Researcher: An arginine flanked by glycines sits in a loop of our target, the bacterial RNA-binding protein KhpA. Here is the target sequence: MKEFLKNIVSAITDNSDTVEIEEINENDFWVYIIKVPETEVGKIIGRGGKVINSIRCLARIKGARDGKKVIVKINDQIGNGFSLPTVTADSSEESSSK

The binder is a nanobody, numbered sequentially along its chain, and it starts as: QVQLQESGGGLVQAGGSLRLSCTASGRIFSVATFGWFRQAPGKEREFVATVLWRGSYTDYADSVKGRFTISRDNAKNTVYLQMNSLKPEDTAVYYCAADRNYGSYDASKWKYWGQGTQVTVSS

Modeller: The structures are all computed, and every statement about binding is inferred from them without any measurement. That arginine is the target's R47, which pairs with the binder's D59 and D62. Nearby, binder L52, Y57 and Y102 rest against target I45.

Researcher: What does G55V+R100D do?

Modeller: It is predicted to boost binding, and becomes the working design. In CDR2, V55 packs against target V41, where glycine only grazed target E38. In CDR3, R100 lay against target D90, whereas D100 forms salt bridges with target R56 and K73. The pose moves, and binder S56 loses its hydrogen bonds to E38. Either change could be responsible for the gain.

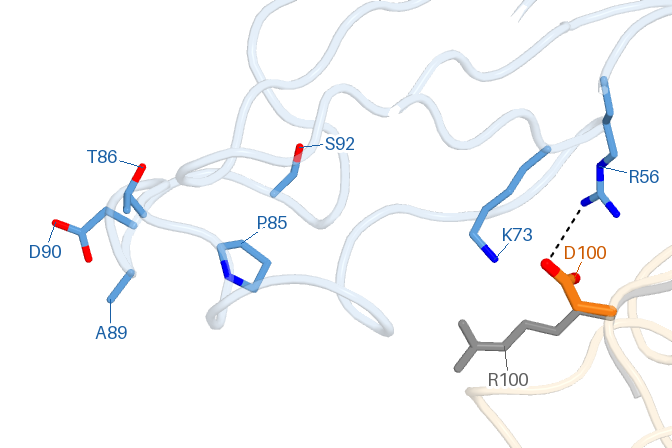
R100D near target R56, K73 and D90, with the old side chain gray, the new one orange and target residues blue. In every panel, a dashed line is a polar contact in that particular model; the description keeps to bonds found in a majority of the models.

Researcher: What about reversing one of them with D100R?

Modeller: Predicted affinity decreases, so D100 stays. The binder shifts and arginine pairs with target D90, giving up the salt bridges to target R56 and K73. Aspartate thus helps here, plausibly because it suits those positive neighbours.

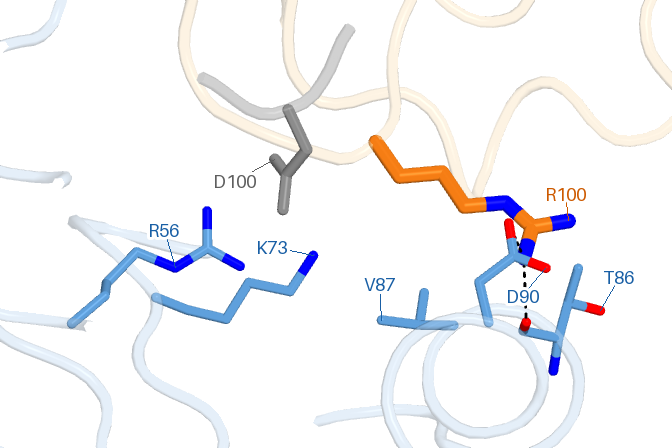
D100R with target R56, K73 and D90.

Researcher: And Y102I, also in CDR3?

Modeller: That variant is expected to be a much weaker binder, and cannot be placed reliably. Y102 lies against target I45, I52, R56 and I74 and hydrogen-bonds to the I74 backbone. Isoleucine is hydrophobic too, but lacks the broad ring and hydroxyl that probably secure this fit.

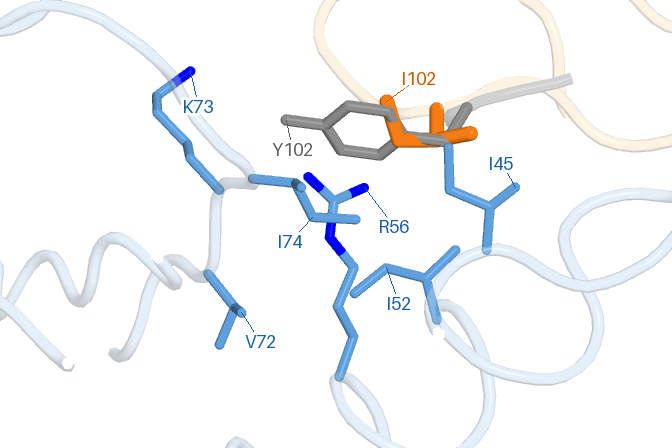
Y102I laid onto the earlier pose, with target I45, I52, R56 and I74.

Researcher: How does D100E+N101H fare?

Modeller: The pair is predicted to diminish binding. H101 packs against and hydrogen-bonds to target R56, which asparagine only brushed. But E100 loses aspartate's salt bridges and scarcely reaches target K73. Keeping the charge does not keep the geometry, though the two effects cannot be separated.

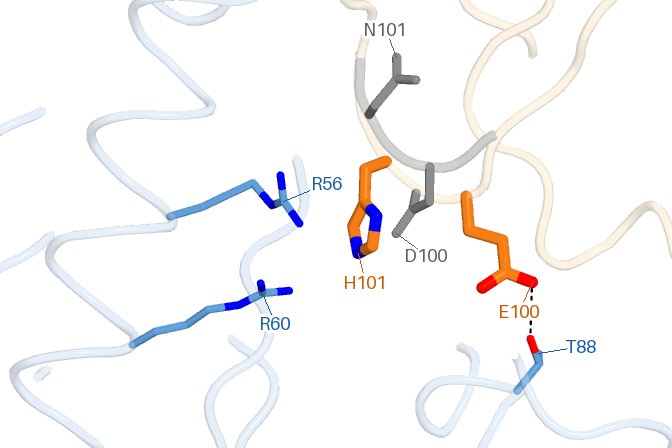
D100E+N101H with target R56, R60 and T88.

Researcher: In CDR2, what happens with Y57I?

Modeller: Predicted affinity decreases sharply, and no dependable pose emerges. Y57 covers G42 and I45 on a target helix. Glycine leaves room for a flat ring to lie close, and a shorter, branched side chain may fill that space poorly.

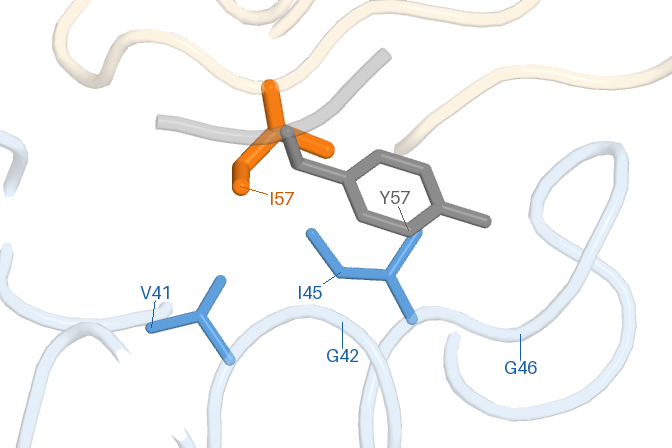
Y57I with target V41, G42, I45 and G46.

Researcher: What does K111R do?

Modeller: Predicted binding is essentially unchanged, so K111 is kept. Neither side chain makes lasting target contact from this CDR3 position. The pose shifts and binder V55 meets target N75, to no evident benefit.

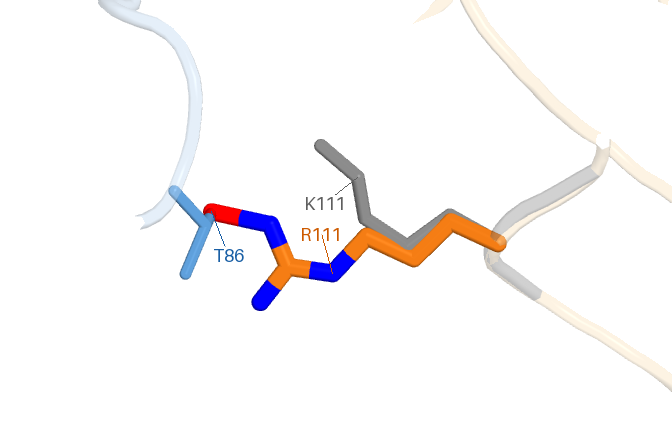
K111R with target T86.

Researcher: And G103Y in the same loop?

Modeller: It is expected to be a weaker binder. Glycine skimmed target G48 and G49; tyrosine packs against both and adds hydrogen bonds to target G48 and N53. As the pose adjusts, however, binder D100 loses its salt bridge to target R56, and binder Y102 leaves target I45. The added bulk seems to displace more useful contacts.

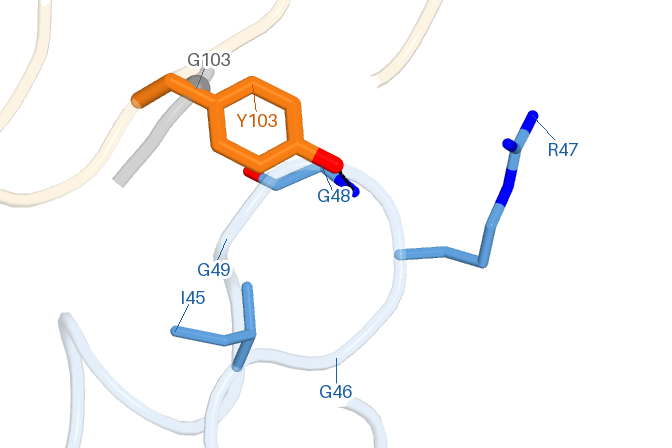
G103Y with target I45 and the loop from G46 to G49.

Researcher: What about D59T, in CDR2?

Modeller: Predicted affinity decreases. D59 forms a salt bridge with target R47, while neutral threonine finds no steady partner. The pose shifts, and binder Y105 also loses its hydrogen bond to R47, so the aspartate may help hold that arginine in place.

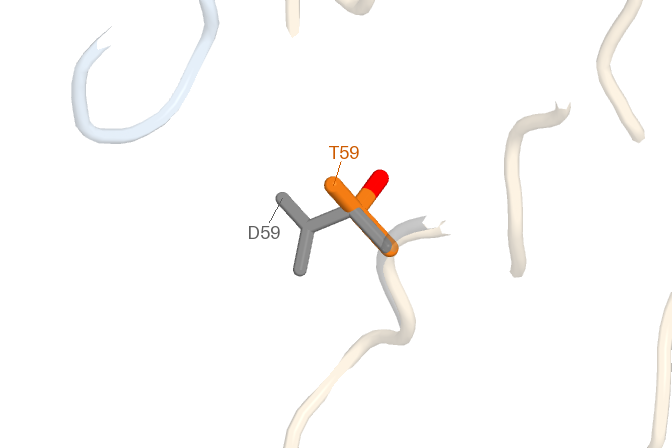
D59T, with no target residue near enough to be drawn.

Researcher: How does D100N+N101F compare?

Modeller: This combination is predicted to diminish binding. F101 packs against target R56, but N100 keeps only a backbone hydrogen bond to target K73. In the altered pose, binder R54 also loses its salt bridge to target D76. The lost charge pairs may outweigh the new packing, though neither change can be singled out.

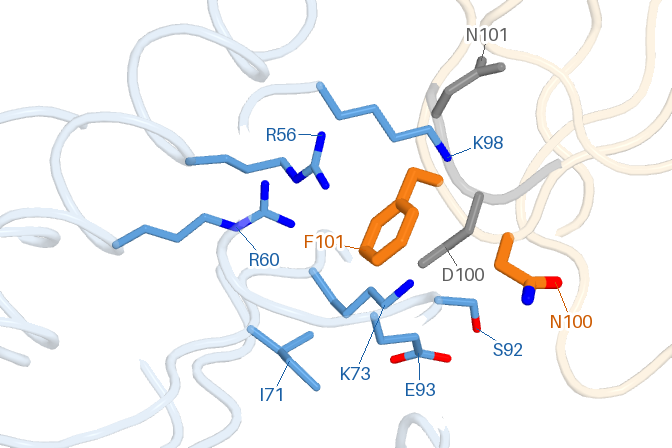
D100N+N101F with target R56, R60 and K73.

Researcher: What happens with D59Y?

Modeller: A large decrease in affinity is predicted, with the binder's placement left uncertain. Tyrosine cannot replace aspartate's salt bridge to target R47, and its bulk may crowd that loop, which would explain why it does worse than threonine.

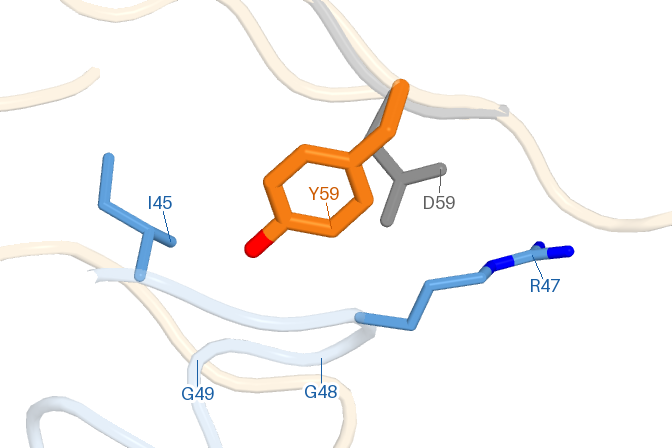
D59Y laid onto the earlier pose, with target I45, R47, G48 and G49.

Researcher: And Y102Q?

Modeller: It is expected to be a far weaker binder, with no convincing model of the complex. Glutamine can hydrogen-bond, but probably cannot reproduce tyrosine's packing across target I45, I52 and I74.

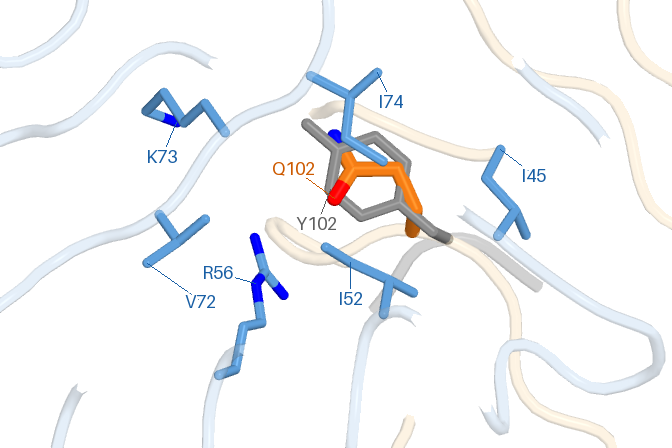
Y102Q laid onto the earlier pose, with target I45, I52, R56 and I74.

Researcher: What does Y57Q give?

Modeller: The change is predicted to diminish binding greatly, and the pose is unresolved. Neither a polar amide nor isoleucine replaces the ring over target G42 and I45, suggesting that its shape matters.

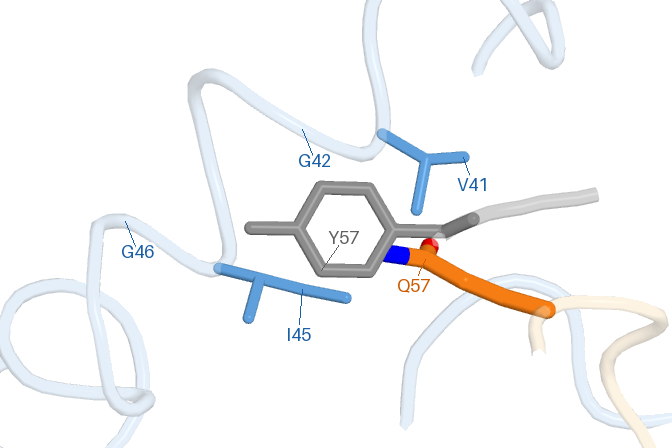
Y57Q with target V41, G42, I45 and G46.

Researcher: How about Y102R?

Modeller: Predicted affinity decreases steeply, leaving no trustworthy pose. Arginine would bring positive charge to the target's isoleucine patch, beside target R56. Since hydrophobic, polar and charged replacements all fare badly, tyrosine's particular fit is the likely common factor.

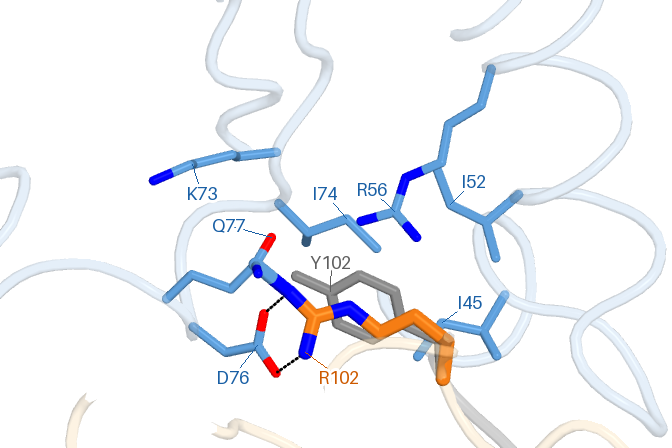
Y102R with target I45, I52, R56, K73 and I74.

Researcher: What comes of L52H+G103R?

Modeller: Together they are predicted to diminish binding severely, and the binder has no clear placement. In CDR2, polar histidine replaces the leucine touching target I45. In CDR3, a long, charged side chain replaces the glycine beside target G48 and G49. Either or both could be disruptive.

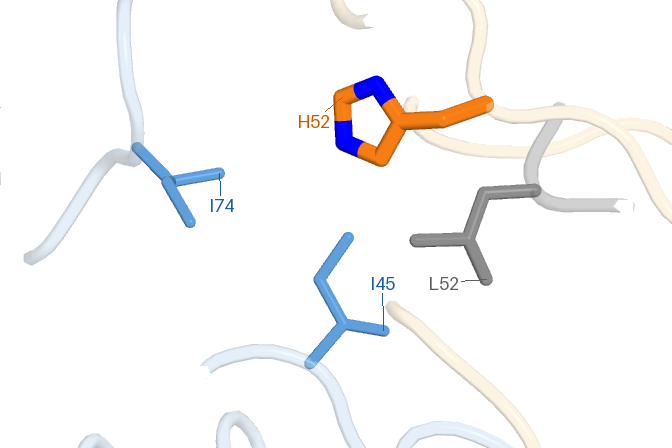
L52H with target I45 and I74.

Researcher: What does V55R do?

Modeller: This variant is expected to be a stronger binder, and becomes the working design. Valine packed against target V41. Arginine keeps that contact, forms a salt bridge with target E38, packs against target D76 and Q77, and hydrogen-bonds to target N75, Q77 and the V36 backbone. Its length and charged tip appear well matched to this acidic, polar area. The pose also shifts, bringing binder F29 onto target T86 and T88.

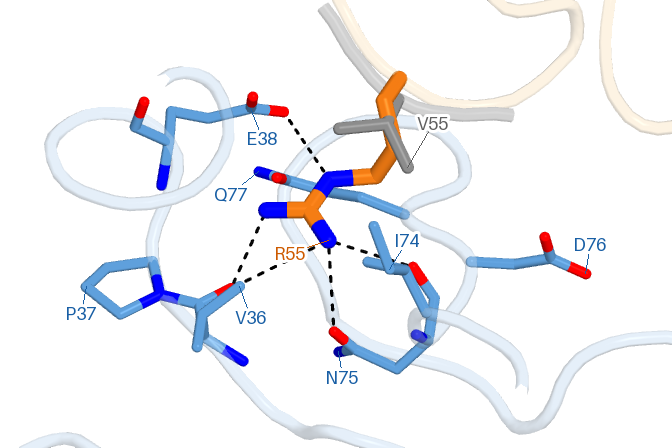
V55R with target V36, E38, N75, D76 and Q77.

Researcher: And S30Q+D100G on that design?

Modeller: Predicted affinity holds about level, and the changes are not adopted. In CDR1, serine barely reached target S91, and glutamine has no stable contact. G100 loses the salt bridges to target R56 and K73, while binder S56 and Y57 gain hydrogen bonds to target E38 and G46. These may compensate; in any case, D100 looks dispensable in this combination.

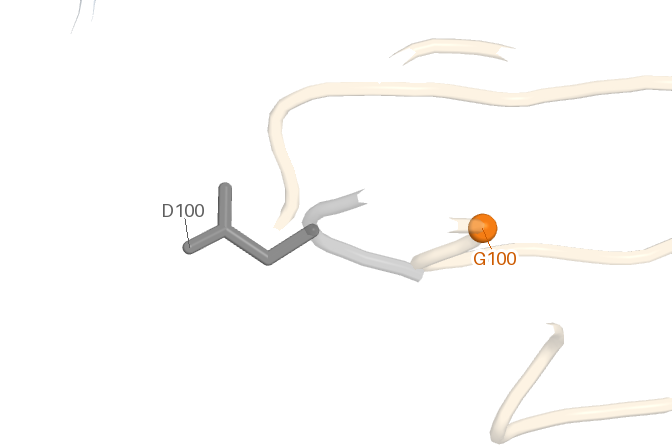
D100G, with no target residue close enough to appear.

Researcher: What about L52M?

Modeller: It is predicted to diminish binding. Methionine packs against target I45 just as leucine does, so that contact does not explain the result. Binder R54 and R55 lose contacts with target Q77, and binder F29 leaves target T86, hinting that leucine's shape helps seat the loops.

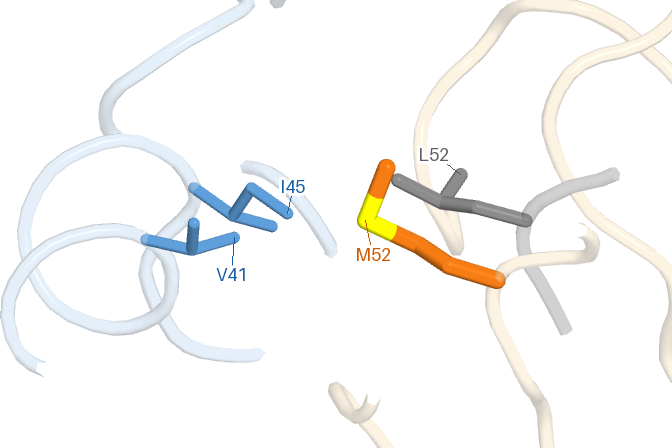
L52M with target V41 and I45.

Researcher: How does R55S fare?

Modeller: Predicted affinity decreases. Serine hydrogen-bonds to target E38 but loses arginine's salt bridge and its reach to target N75, D76 and Q77. The pose moves, and binder F29 comes off target T86 and T88. This supports the value of a long, positive side chain here.

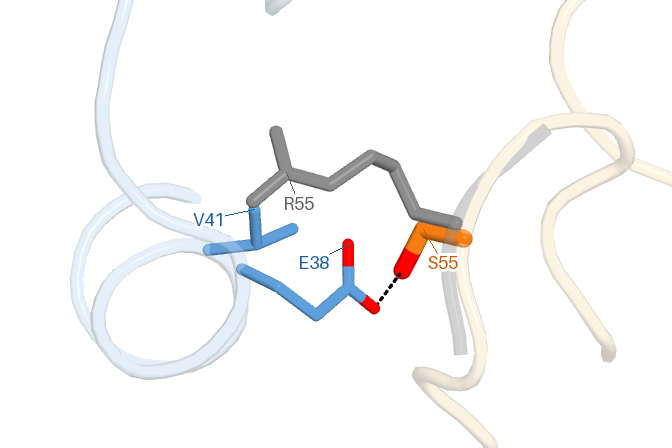
R55S with target E38 and V41.

Researcher: And D59W?

Modeller: A much weaker binder is expected, without a credible pose. Like tyrosine, tryptophan removes the charge that pairs with target R47 and adds a ring that may not fit.

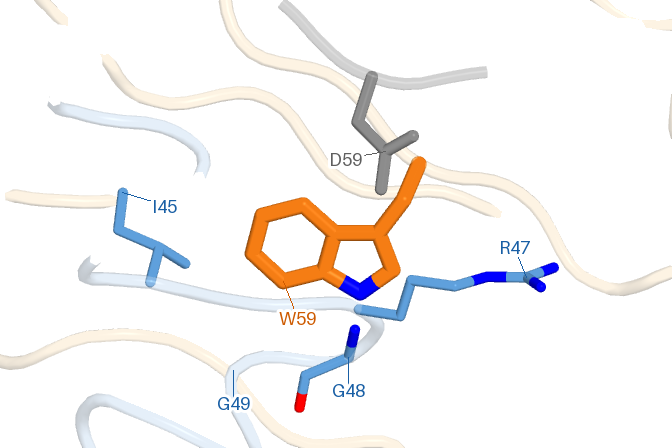
D59W with target I45, R47, G48 and G49.

Researcher: Which design is best overall?

Modeller: The one carrying G55R+R100D relative to the start. It is expected to be a far stronger binder than the starting nanobody, although its modelled interface is only moderately confident. Its sequence is: QVQLQESGGGLVQAGGSLRLSCTASGRIFSVATFGWFRQAPGKEREFVATVLWRRSYTDYADSVKGRFTISRDNAKNTVYLQMNSLKPEDTAVYYCAADDNYGSYDASKWKYWGQGTQVTVSS

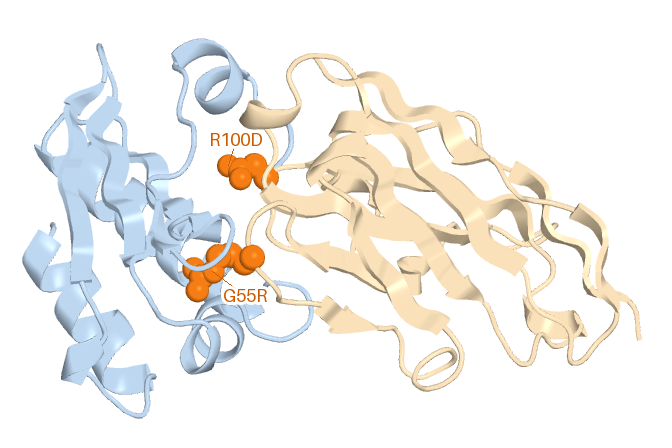
The final complex, with the target pale blue, the binder pale orange and the changed side chains as orange spheres.

Researcher: So what does this target want from a binder?

Modeller: The predictions favor tyrosines at binder positions 57 and 102 and leucine at 52, gathered around target I45. They favor aspartate at 59 facing target R47, which binder Y60, D62 and Y105 also contact, and arginine at 55 reaching target E38 and the stretch from N75 to Q77. Aspartate at 100 suits target R56 and K73, though it seems less essential. They disfavor replacing either tyrosine with the non-aromatic residues tried, putting a neutral or bulky residue at 59, and enlarging binder G103, where extra contacts come at the expense of existing ones.